# Fitting a minibinder to a bacterial DUF302 protein

A tyrosine sits on a loop near the start of the target chain, at a site that also takes in strands, greasy helix faces and several lysines. The target is a bacterial DUF302 domain-containing protein, and the binder is a helical, 68-residue miniprotein.

Target sequence: MEQPKYGFNVILSVPMDTAIERTTAALGEEGFGILSEIDVAAAFKKKLDLDHRPYRILGACNPHLARHAIEADPNIGLLLPCNVLVQDNQDGTCTVGFMDPVAVMALVDKPGVEALASDVRERLERVRQALEAG

Starting binder: SDAIEKIGEFFDDLLGDTEDPEQGQQFTQNFRALAEEAKDPERFERIADFFFAQLGLDYEDWKPFFES

The two are predicted to dock like this:
């Protein structure tokens, strides 16, 4: 299992639409909703004429945790939503990648943010584990 | 700095014509805000690494295009 430099991932043996569906459901169990998607592969093809495997960024937000973060530091909204990456490996599997919010919050260098970031990371790790088990 | 502006323009151009352009705008705005706050080149590199990694890119491969 390859680990991204600033996060953690899981590999699912399903088509990409199923991977997105399961990821969305598992995120929902931890209170995250998907606010947005970026079709990165389409952007590469359209703007750079580069062929890339299917690749989506899902903007995930837990509104209770997001409100807590913004109350601690109004500029934290610049780091929301939490991005979740889904790639079709084109071999019958997909990679679902989670950015480590502790690593993200280190870019802000604020003490109260570390405790919140750890809570978010624990929730995302539970999402990863749920996907791996299912 | 000049690298911040060039990378921001690259992200804006890449992501600004997608089906959800507001998400691309937010992505780029977040990069600019964090990069402007970087106090040294090492922190800037970590920020650039983080944003390029989300796109499935390695900033080291792209770095020569943004430094002058």
């Amino acid at each position: 299992m390859e680990q991204p430099k600033y996060g953690f991932n899981v590999i699912l043996s399903v088509p990409m639409d199923t991977a997105i569906e399961r990821t969305t459901a598992a995120l929902g169990e931890e209170g995250f909703g998907i606010l947005s998607e970026i079709d990165v592969a389409a952007a590469f093809k359209k703007k750079l004429d580069l062929d890339h495997r299917p690749y989506r960024i899902l903007g995930a937000c837990n509104p209770h945790l997001a409100r807590h973060a913004i109350e601690a530091d109004p500029n934290i909204g610049l780091l929301l939503p939490c991005n979740v990456l889904v790639q079709d490996n084109q071999d019958g599997t997909c990679t679902v990648g989670f950015m480590d919010p502790v690593a993200v919050m280190a870019l802000v260098d604020k003490p109260g943010v570390e405790a919140l970031a750890s809570d978010v990371r624990e929730r995302l790790e539970r999402v990863r584990q749920a996907l791996e088990a299912g | 700095s000049d690298a911040i502006e060039k990378i921001g323009e690259f992200f804006d151009d890449l992501l600004g014509d997608t089906e959800d352009p507001e998400q691309g705008q937010q992505f780029t705005q977040n990069f600019r805000a964090l990069a402007e706050e970087a106090k040294d080149p090492e922190r800037f590199e970590r920020i650039a690494d983080f944003f390029f990694a989300q796109l499935g890119l390695d900033y080291e491969d792209w770095k020569p295009f943004f430094e002058s």

Every structure and binding effect here is a prediction model's presumably sensible guess, and none has been measured. Each trial alters the best design so far, called the parent. Changed residues are always the binder's, and the residues they touch are the target's. Changes come in groups, so explanations are inferences.

## The patch around the target's Tyr6 and Leu107

Problem: Trial 1 changes threonine 18 to phenylalanine, phenylalanine 27 to leucine, asparagine 30 to leucine and phenylalanine 50 to histidine. Thr18 grazes Ala43, Phe27 grazes Asn83, Asn30 hydrogen-bonds to Leu78's backbone, and Phe50 lies against Tyr6, Met99, Val104 and Leu107. What follows?

Solution: Predicted binding is greatly reduced, and the model cannot place the binder reliably. Polar histidine may suit Phe50's greasy surroundings poorly.

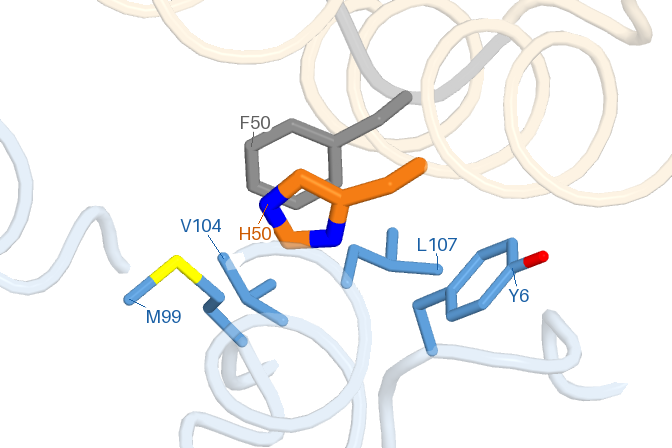
Phenylalanine 50 to histidine by Tyr6, Met99, Val104 and Leu107, with the old side chain gray, the new orange and target residues blue. Each close-up shows one of several predicted models, with close polar atoms joined by dashes; the discussion ignores those that don't recur across predictions.

Problem: Trial 2 changes glutamine 26 to leucine and arginine 43 to histidine. Gln26 has no lasting contact, while Arg43 hydrogen-bonds to Leu107's backbone. Does the pair matter?

Solution: Predicted binding is essentially unchanged, and the parent stays. Leu26 meets Pro81, and His43 keeps the backbone bond, which apparently does not require arginine.

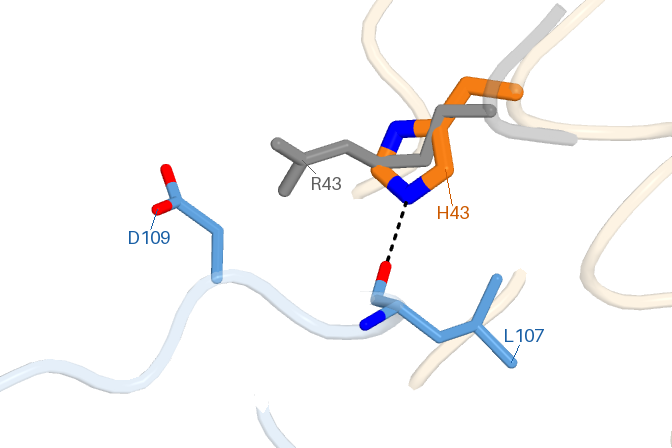
Arginine 43 to histidine near Leu107 and Asp109.

## Helices 1 and 2 of the binder

Problem: Trial 3 changes phenylalanine 10 to methionine and aspartate 13 to alanine. Phe10 has no regular partner, and Asp13 forms a salt bridge with Lys47. How does binding respond?

Solution: The calculation disfavors the pair and finds no dependable pose. Alanine may cost the contact with Lys47 while offering nothing in return.

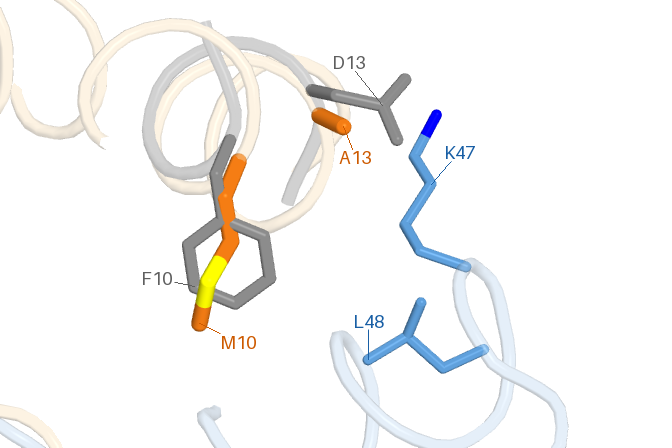
Aspartate 13 to alanine and phenylalanine 10 to methionine near Lys47 and Leu48.

Problem: Trial 4 changes phenylalanine 10 to glutamine, leucine 15 to serine, leucine 34 to phenylalanine and aspartate 49 to phenylalanine. Leu15 brushes Ile38 and Ala43, Leu34 rests on Leu79 and Val108, and Asp49 on Tyr6. Help or harm?

Solution: The set is expected to hurt badly, leaving the pose uncertain. Polar replacements could weaken helix 1's packing, and Phe34 could crowd its neighbors.

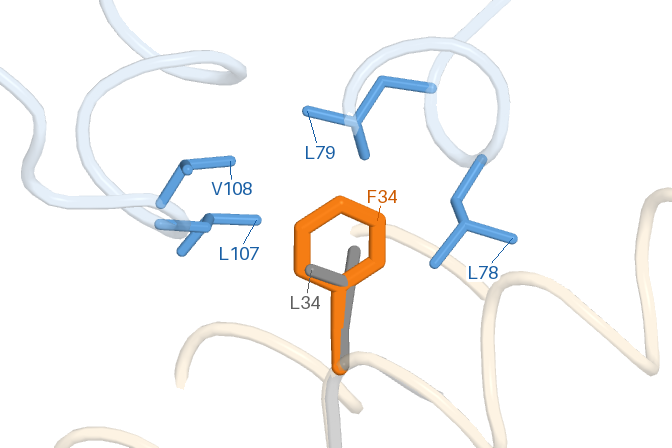
Leucine 34 to phenylalanine, overlaid on the parent's pose, by Leu78, Leu79, Leu107 and Val108.

Problem: Trial 5 changes leucine 14 to serine and aspartate 49 to tyrosine. Leu14 nestles against Ala43, Phe44 and Leu48, and Asp49 touches Tyr6. What does the model predict?

Solution: The changes are predicted to impair binding severely, with no clear docking. Small, polar serine probably leaves Leu14's hydrophobic patch uncovered.

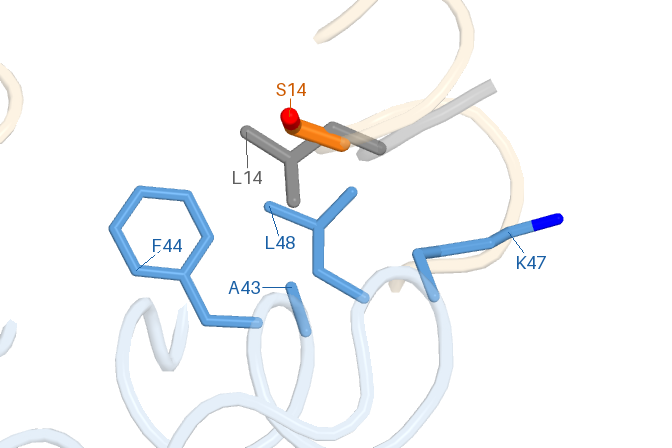
Leucine 14 to serine by Ala43, Phe44, Lys47 and Leu48.

## The target's strands and neighboring helices

Problem: Trial 6 changes asparagine 30 to lysine and alanine 53 to phenylalanine. Asn30 leans on Leu78 and bonds to its backbone, while Ala53 just reaches Tyr55 and Leu85. What do longer side chains do?

Solution: Predicted binding is improved, and this design becomes the parent. Phe53 lies against Tyr6, Leu85 and Met99, plausibly covering greasy surface that alanine leaves open. Lys30 stays on Leu78 and bonds to Leu80's backbone. The binder's Arg43 trades its backbone bond for a salt bridge with Asp109.

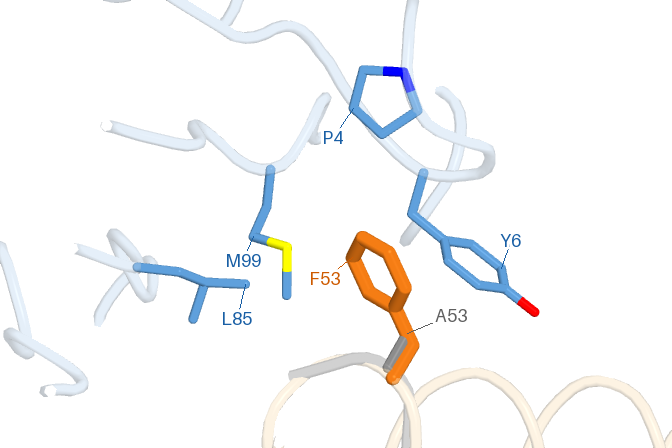
Alanine 53 to phenylalanine among Pro4, Tyr6, Leu85 and Met99.

Problem: Trial 7 changes glutamine 54 to arginine and leucine 55 to lysine. Gln54 hydrogen-bonds to Asn83 and makes a backbone hydrogen bond with Tyr55, while Leu55 touches Val40. How do positive charges fare?

Solution: They are strongly disfavored by the calculation, and no trustworthy pose emerges. Burying charges against these uncharged partners is probably costly.

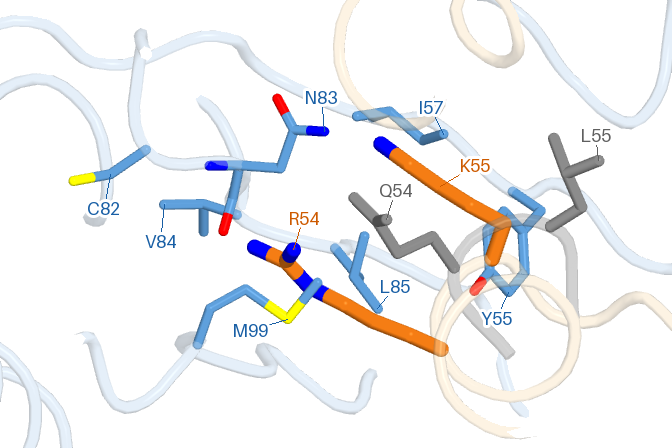
Glutamine 54 to arginine and leucine 55 to lysine, overlaid on the parent's pose, near Tyr55, Asn83, Leu85 and Met99.

## The target's Leu78, Leu79 and Lys110

Problem: Trial 8 changes glutamate 37 to methionine and isoleucine 47 to lysine. Glu37 forms a salt bridge with Lys110, and Ile47 skims Leu107. What is the effect?

Solution: The pair is predicted to destabilize the complex greatly, and its geometry is unresolved. Methionine cannot keep the salt bridge, and lysine may disturb the binder's own packing.

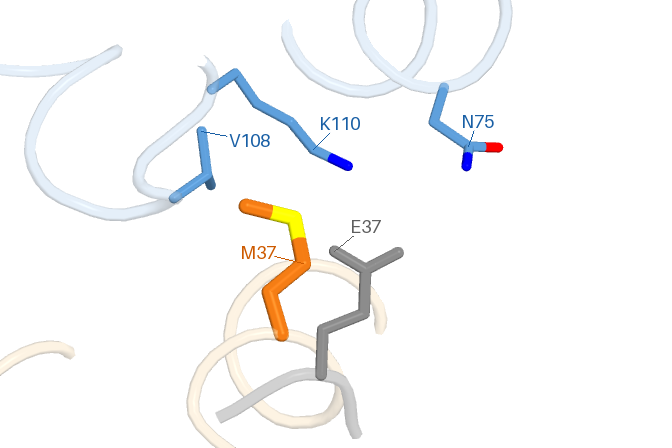
Glutamate 37 to methionine, overlaid on the parent's pose, near Asn75, Val108 and Lys110.

Problem: Trial 9 changes glutamine 23 to glutamate and lysine 30 to glutamate. Gln23 bonds to Ser36 and touches Ile38, while Lys30 bonds to Leu80's backbone. How do acids compare?

Solution: Predicted binding is sharply reduced, without a credible pose. Glutamate cannot donate a hydrogen bond to a backbone oxygen, as lysine presumably does here.

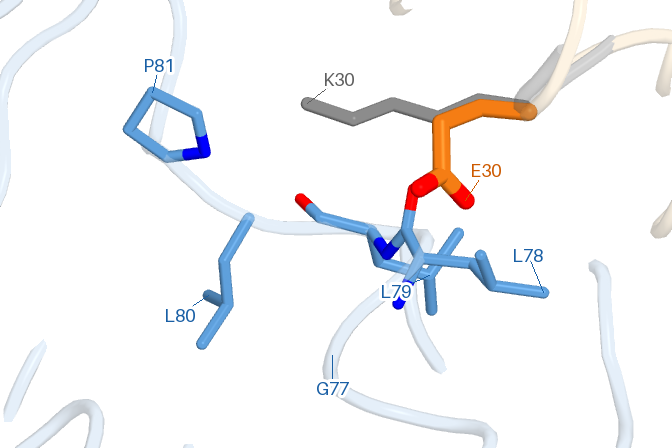
Lysine 30 to glutamate, overlaid on the parent's pose, beside Leu78, Leu80 and Pro81.

Problem: Trial 10 changes phenylalanine 10 to valine, aspartate 17 to glutamate, leucine 34 to methionine and leucine 57 to phenylalanine. Phe10 grazes Leu48, Asp17 pairs with Lys46 and Lys47, Leu34 touches Leu79, and Leu57 touches Phe44. Which way does binding move?

Solution: The set is expected to hurt. Met34 adds Leu107 and Val108, and Phe57 stays on Phe44, but Glu17 touches the lysines without salt bridges. Packing on the target's Ile38, Val40 and Ala43 also lapses, so the losses may outweigh the gains.

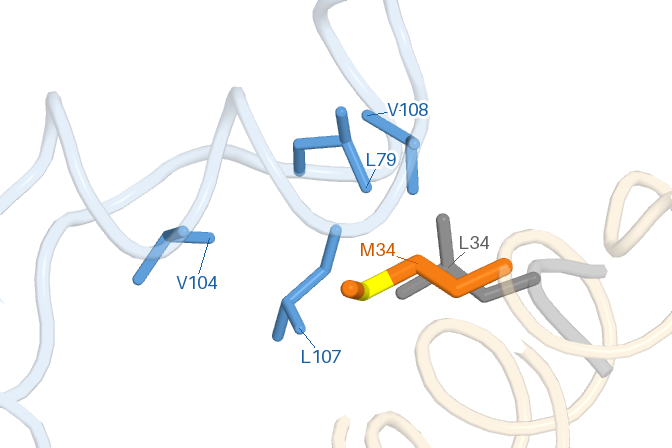
Leucine 34 to methionine by Leu79, Val104, Leu107 and Val108.

Problem: Trial 11 changes leucine 34 to arginine and aspartate 49 to asparagine. Leu34 sits on Leu79, and Asp49 now pairs with Lys5 and hydrogen-bonds to Tyr6. What happens?

Solution: The calculation heavily disfavors the variant and cannot settle its position. Arginine brings charge to a greasy spot and asparagine forfeits a salt bridge, and either could be responsible.

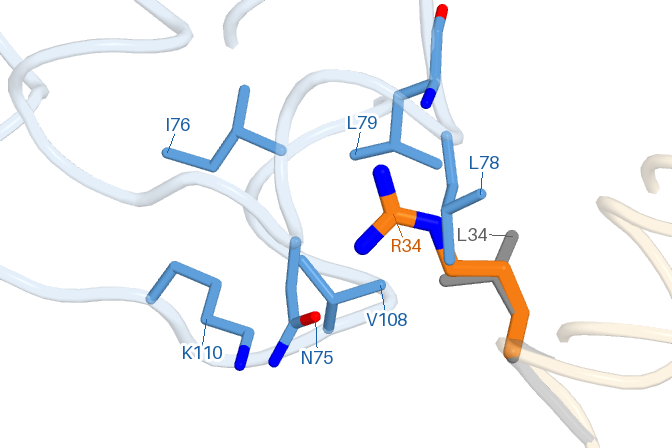
Leucine 34 to arginine, overlaid on the parent's pose, near Leu78, Leu79, Val108 and Lys110.

## The patches at the target's Phe44 and Met99

Problem: Trial 12 changes leucine 14 to phenylalanine and phenylalanine 50 to aspartate. Leu14 covers Ala43, Phe44 and Leu48, while Phe50 covers Tyr6, Met99, Val104 and Leu107. What results?

Solution: A large loss of binding is predicted, with no reliable arrangement. Aspartate probably pays heavily for shedding water among these hydrophobic residues.

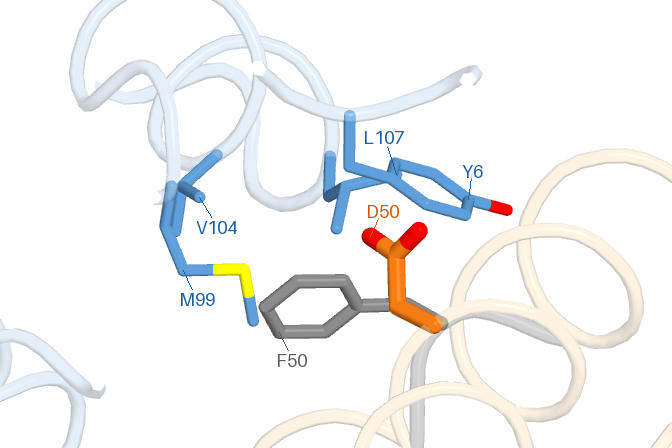
Phenylalanine 50 to aspartate, overlaid on the parent's pose, by Tyr6, Met99, Val104 and Leu107.

Problem: Trial 13 changes leucine 14 to methionine, lysine 30 to arginine, phenylalanine 50 to leucine and glutamine 54 to leucine. Leu14 and Phe50 occupy their greasy patches, Lys30 bonds to Leu80's backbone, and Gln54 to Asn83. Are these residues interchangeable?

Solution: Together they are predicted to impair binding greatly, and the pose is undetermined. Leu54 cannot make a side-chain hydrogen bond, and Leu50 may underfill its site.

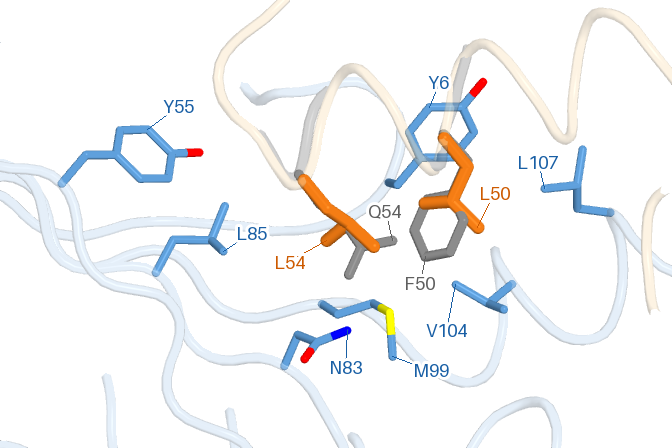
Phenylalanine 50 to leucine and glutamine 54 to leucine near Tyr6, Tyr55, Asn83, Met99 and Leu107.

Problem: Trial 14 changes aspartate 17 to glycine and phenylalanine 53 to serine. Asp17 bridges to Lys46 and Lys47, and Phe53 contacts Tyr6, Leu85 and Met99. What do smaller residues do?

Solution: Predicted binding is reduced. Gly17 hardly reaches the lysines, and Ser53 only brushes Tyr6 and Tyr55. Lost charge pairing and lost hydrophobic cover may both contribute.

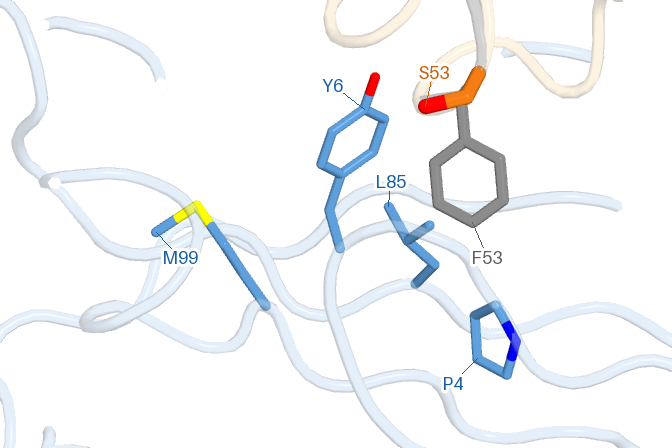
Phenylalanine 53 to serine among Pro4, Tyr6, Leu85 and Met99.

Problem: Trial 15 changes leucine 14 to alanine and arginine 43 to glutamate. Leu14 contacts Ala43, Phe44 and Leu48, while Arg43 pairs with Asp109. How does the complex respond?

Solution: The pair is predicted to destabilize it. Ala14 keeps Phe44 and Leu48 but loses Ala43. Glu43 gives up the salt bridge and may be repelled by Asp109, and the binder's Asp17 loses its bridge to Lys47.

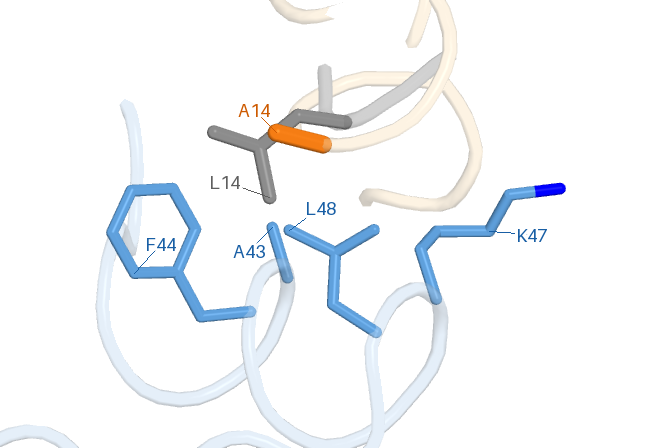
Leucine 14 to alanine by Ala43, Phe44, Lys47 and Leu48.

Problem: Trial 16 changes lysine 30 to phenylalanine and phenylalanine 50 to methionine. Lys30 touches Leu78 and Leu80's backbone, and Phe50 spans Tyr6, Met99, Val104 and Leu107. What is the verdict?

Solution: The changes are expected to hurt considerably, and no convincing pose appears. Phe30 cannot make lysine's hydrogen bond, and flexible methionine may be a poor substitute for a flat ring.

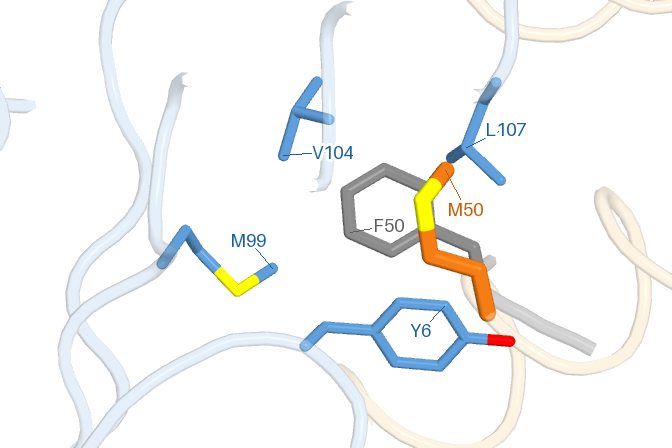
Phenylalanine 50 to methionine, overlaid on the parent's pose, by Tyr6, Met99, Val104 and Leu107.

## Along the binder's helix 2

Problem: Trial 17 changes lysine 30 to aspartate and leucine 34 to aspartate. The old side chains lie on Leu78 and Leu79, respectively. How do short acids fare?

Solution: The calculation strongly disfavors them, leaving the binder's placement unknown. Negative charges probably suit neither the leucines nor the nearby backbone oxygens.

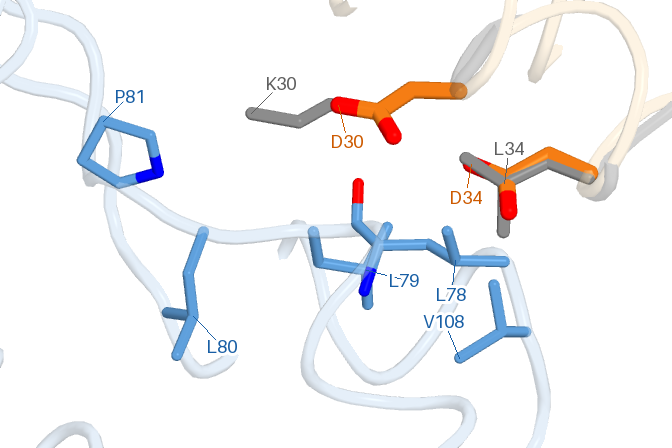
Lysine 30 and leucine 34 to aspartate, overlaid on the parent's pose, near Leu78, Leu79, Leu80 and Val108.

Problem: Trial 18 changes glutamine 23 to phenylalanine and arginine 43 to glutamine. Gln23 bonds to Ser36 and rests on Ile38, while Arg43 pairs with Asp109. What does the exchange bring?

Solution: It is predicted to improve binding, giving a new parent. Phe23 spreads across Ser36, Ile38, Ile57 and Asn83, and Gln43 bonds to Leu107's backbone. The binder's Thr18 also settles on Ile38. Broader hydrophobic cover plausibly outweighs the lost hydrogen bond and salt bridge.

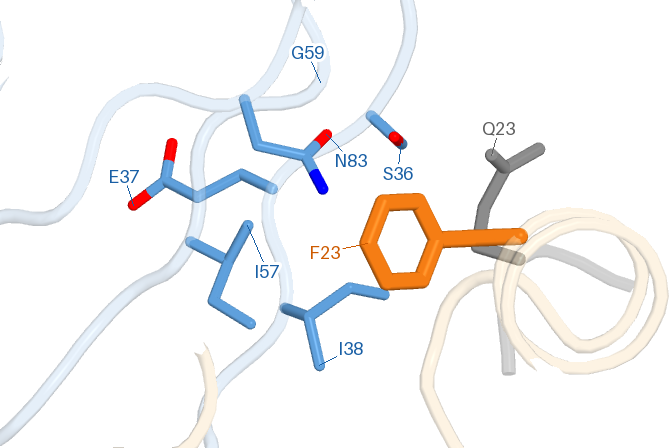
Glutamine 23 to phenylalanine by Ser36, Ile38, Ile57 and Asn83.

## Around the target's Phe44 and Lys47

Problem: Trial 19 changes aspartate 13 to tyrosine, glycine 16 to serine, proline 41 to glutamate and leucine 57 to glutamine. Asp13 now only grazes Lys47, Gly16 and Pro41 lack steady partners, and Leu57 touches Phe44. What follows?

Solution: The calculation favors the set, and it is kept. Tyr13 lies along Lys47 and Leu48 and bonds to Lys47's backbone, while Ser16 also hydrogen-bonds to Lys47. Gln57 stays on Phe44, and Glu41 finds no partner. The closer hold on Lys47 may explain the gain, though no change is isolated.

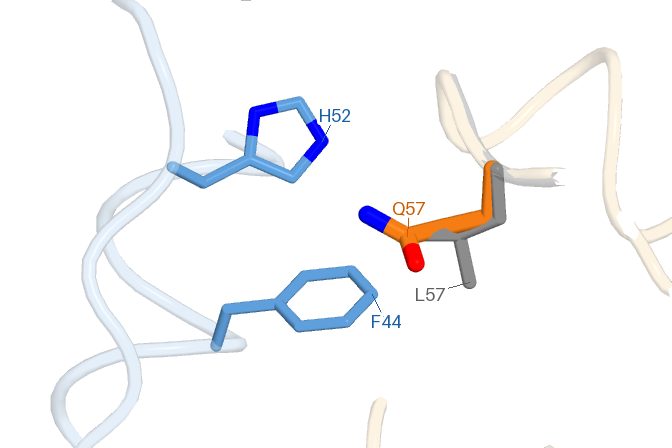
Leucine 57 to glutamine near Phe44 and His52.

## The whole interface

The best design combines the changes from trials 6, 18 and 19. Its modelled interface is confident, and its predicted binding is far better than the start's.

Final binder: SDAIEKIGEFFDYLLSDTEDPEFGQQFTQKFRALAEEAKDEEQFERIADFFFFQLGQDYEDWKPFFES

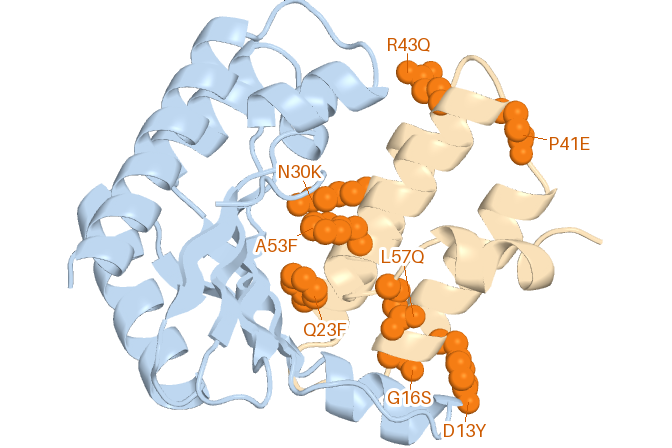
The final complex, with the target pale blue, the binder pale orange and side chains that differ from the start as orange spheres.

The predictions favor aromatic rings on the target's greasy surfaces: the binder's Phe50 and Phe53 around Tyr6, Phe23 over Ile38 and Ile57, and Tyr13 along Lys47 and Leu48. They favor keeping leucine at binder positions 14, 34 and 55, facing Phe44, Leu79 and Val40.

Polar partners complete the modelled interface. The binder's Asp17, Glu37 and Asp49 pair with the target's lysines, Gln54 bonds to Asn83, and Lys30 lies along Leu78. Position 43 accepts arginine, histidine or glutamine.

The calculations disfavor designs that put charges on the hydrophobic patches, acids at binder position 30, or smaller residues at 50 and 53. Extra bulk is no general remedy, since variants with phenylalanine at 14, 30 or 34 are also disfavored. Each of these preferences rests on changes made in groups.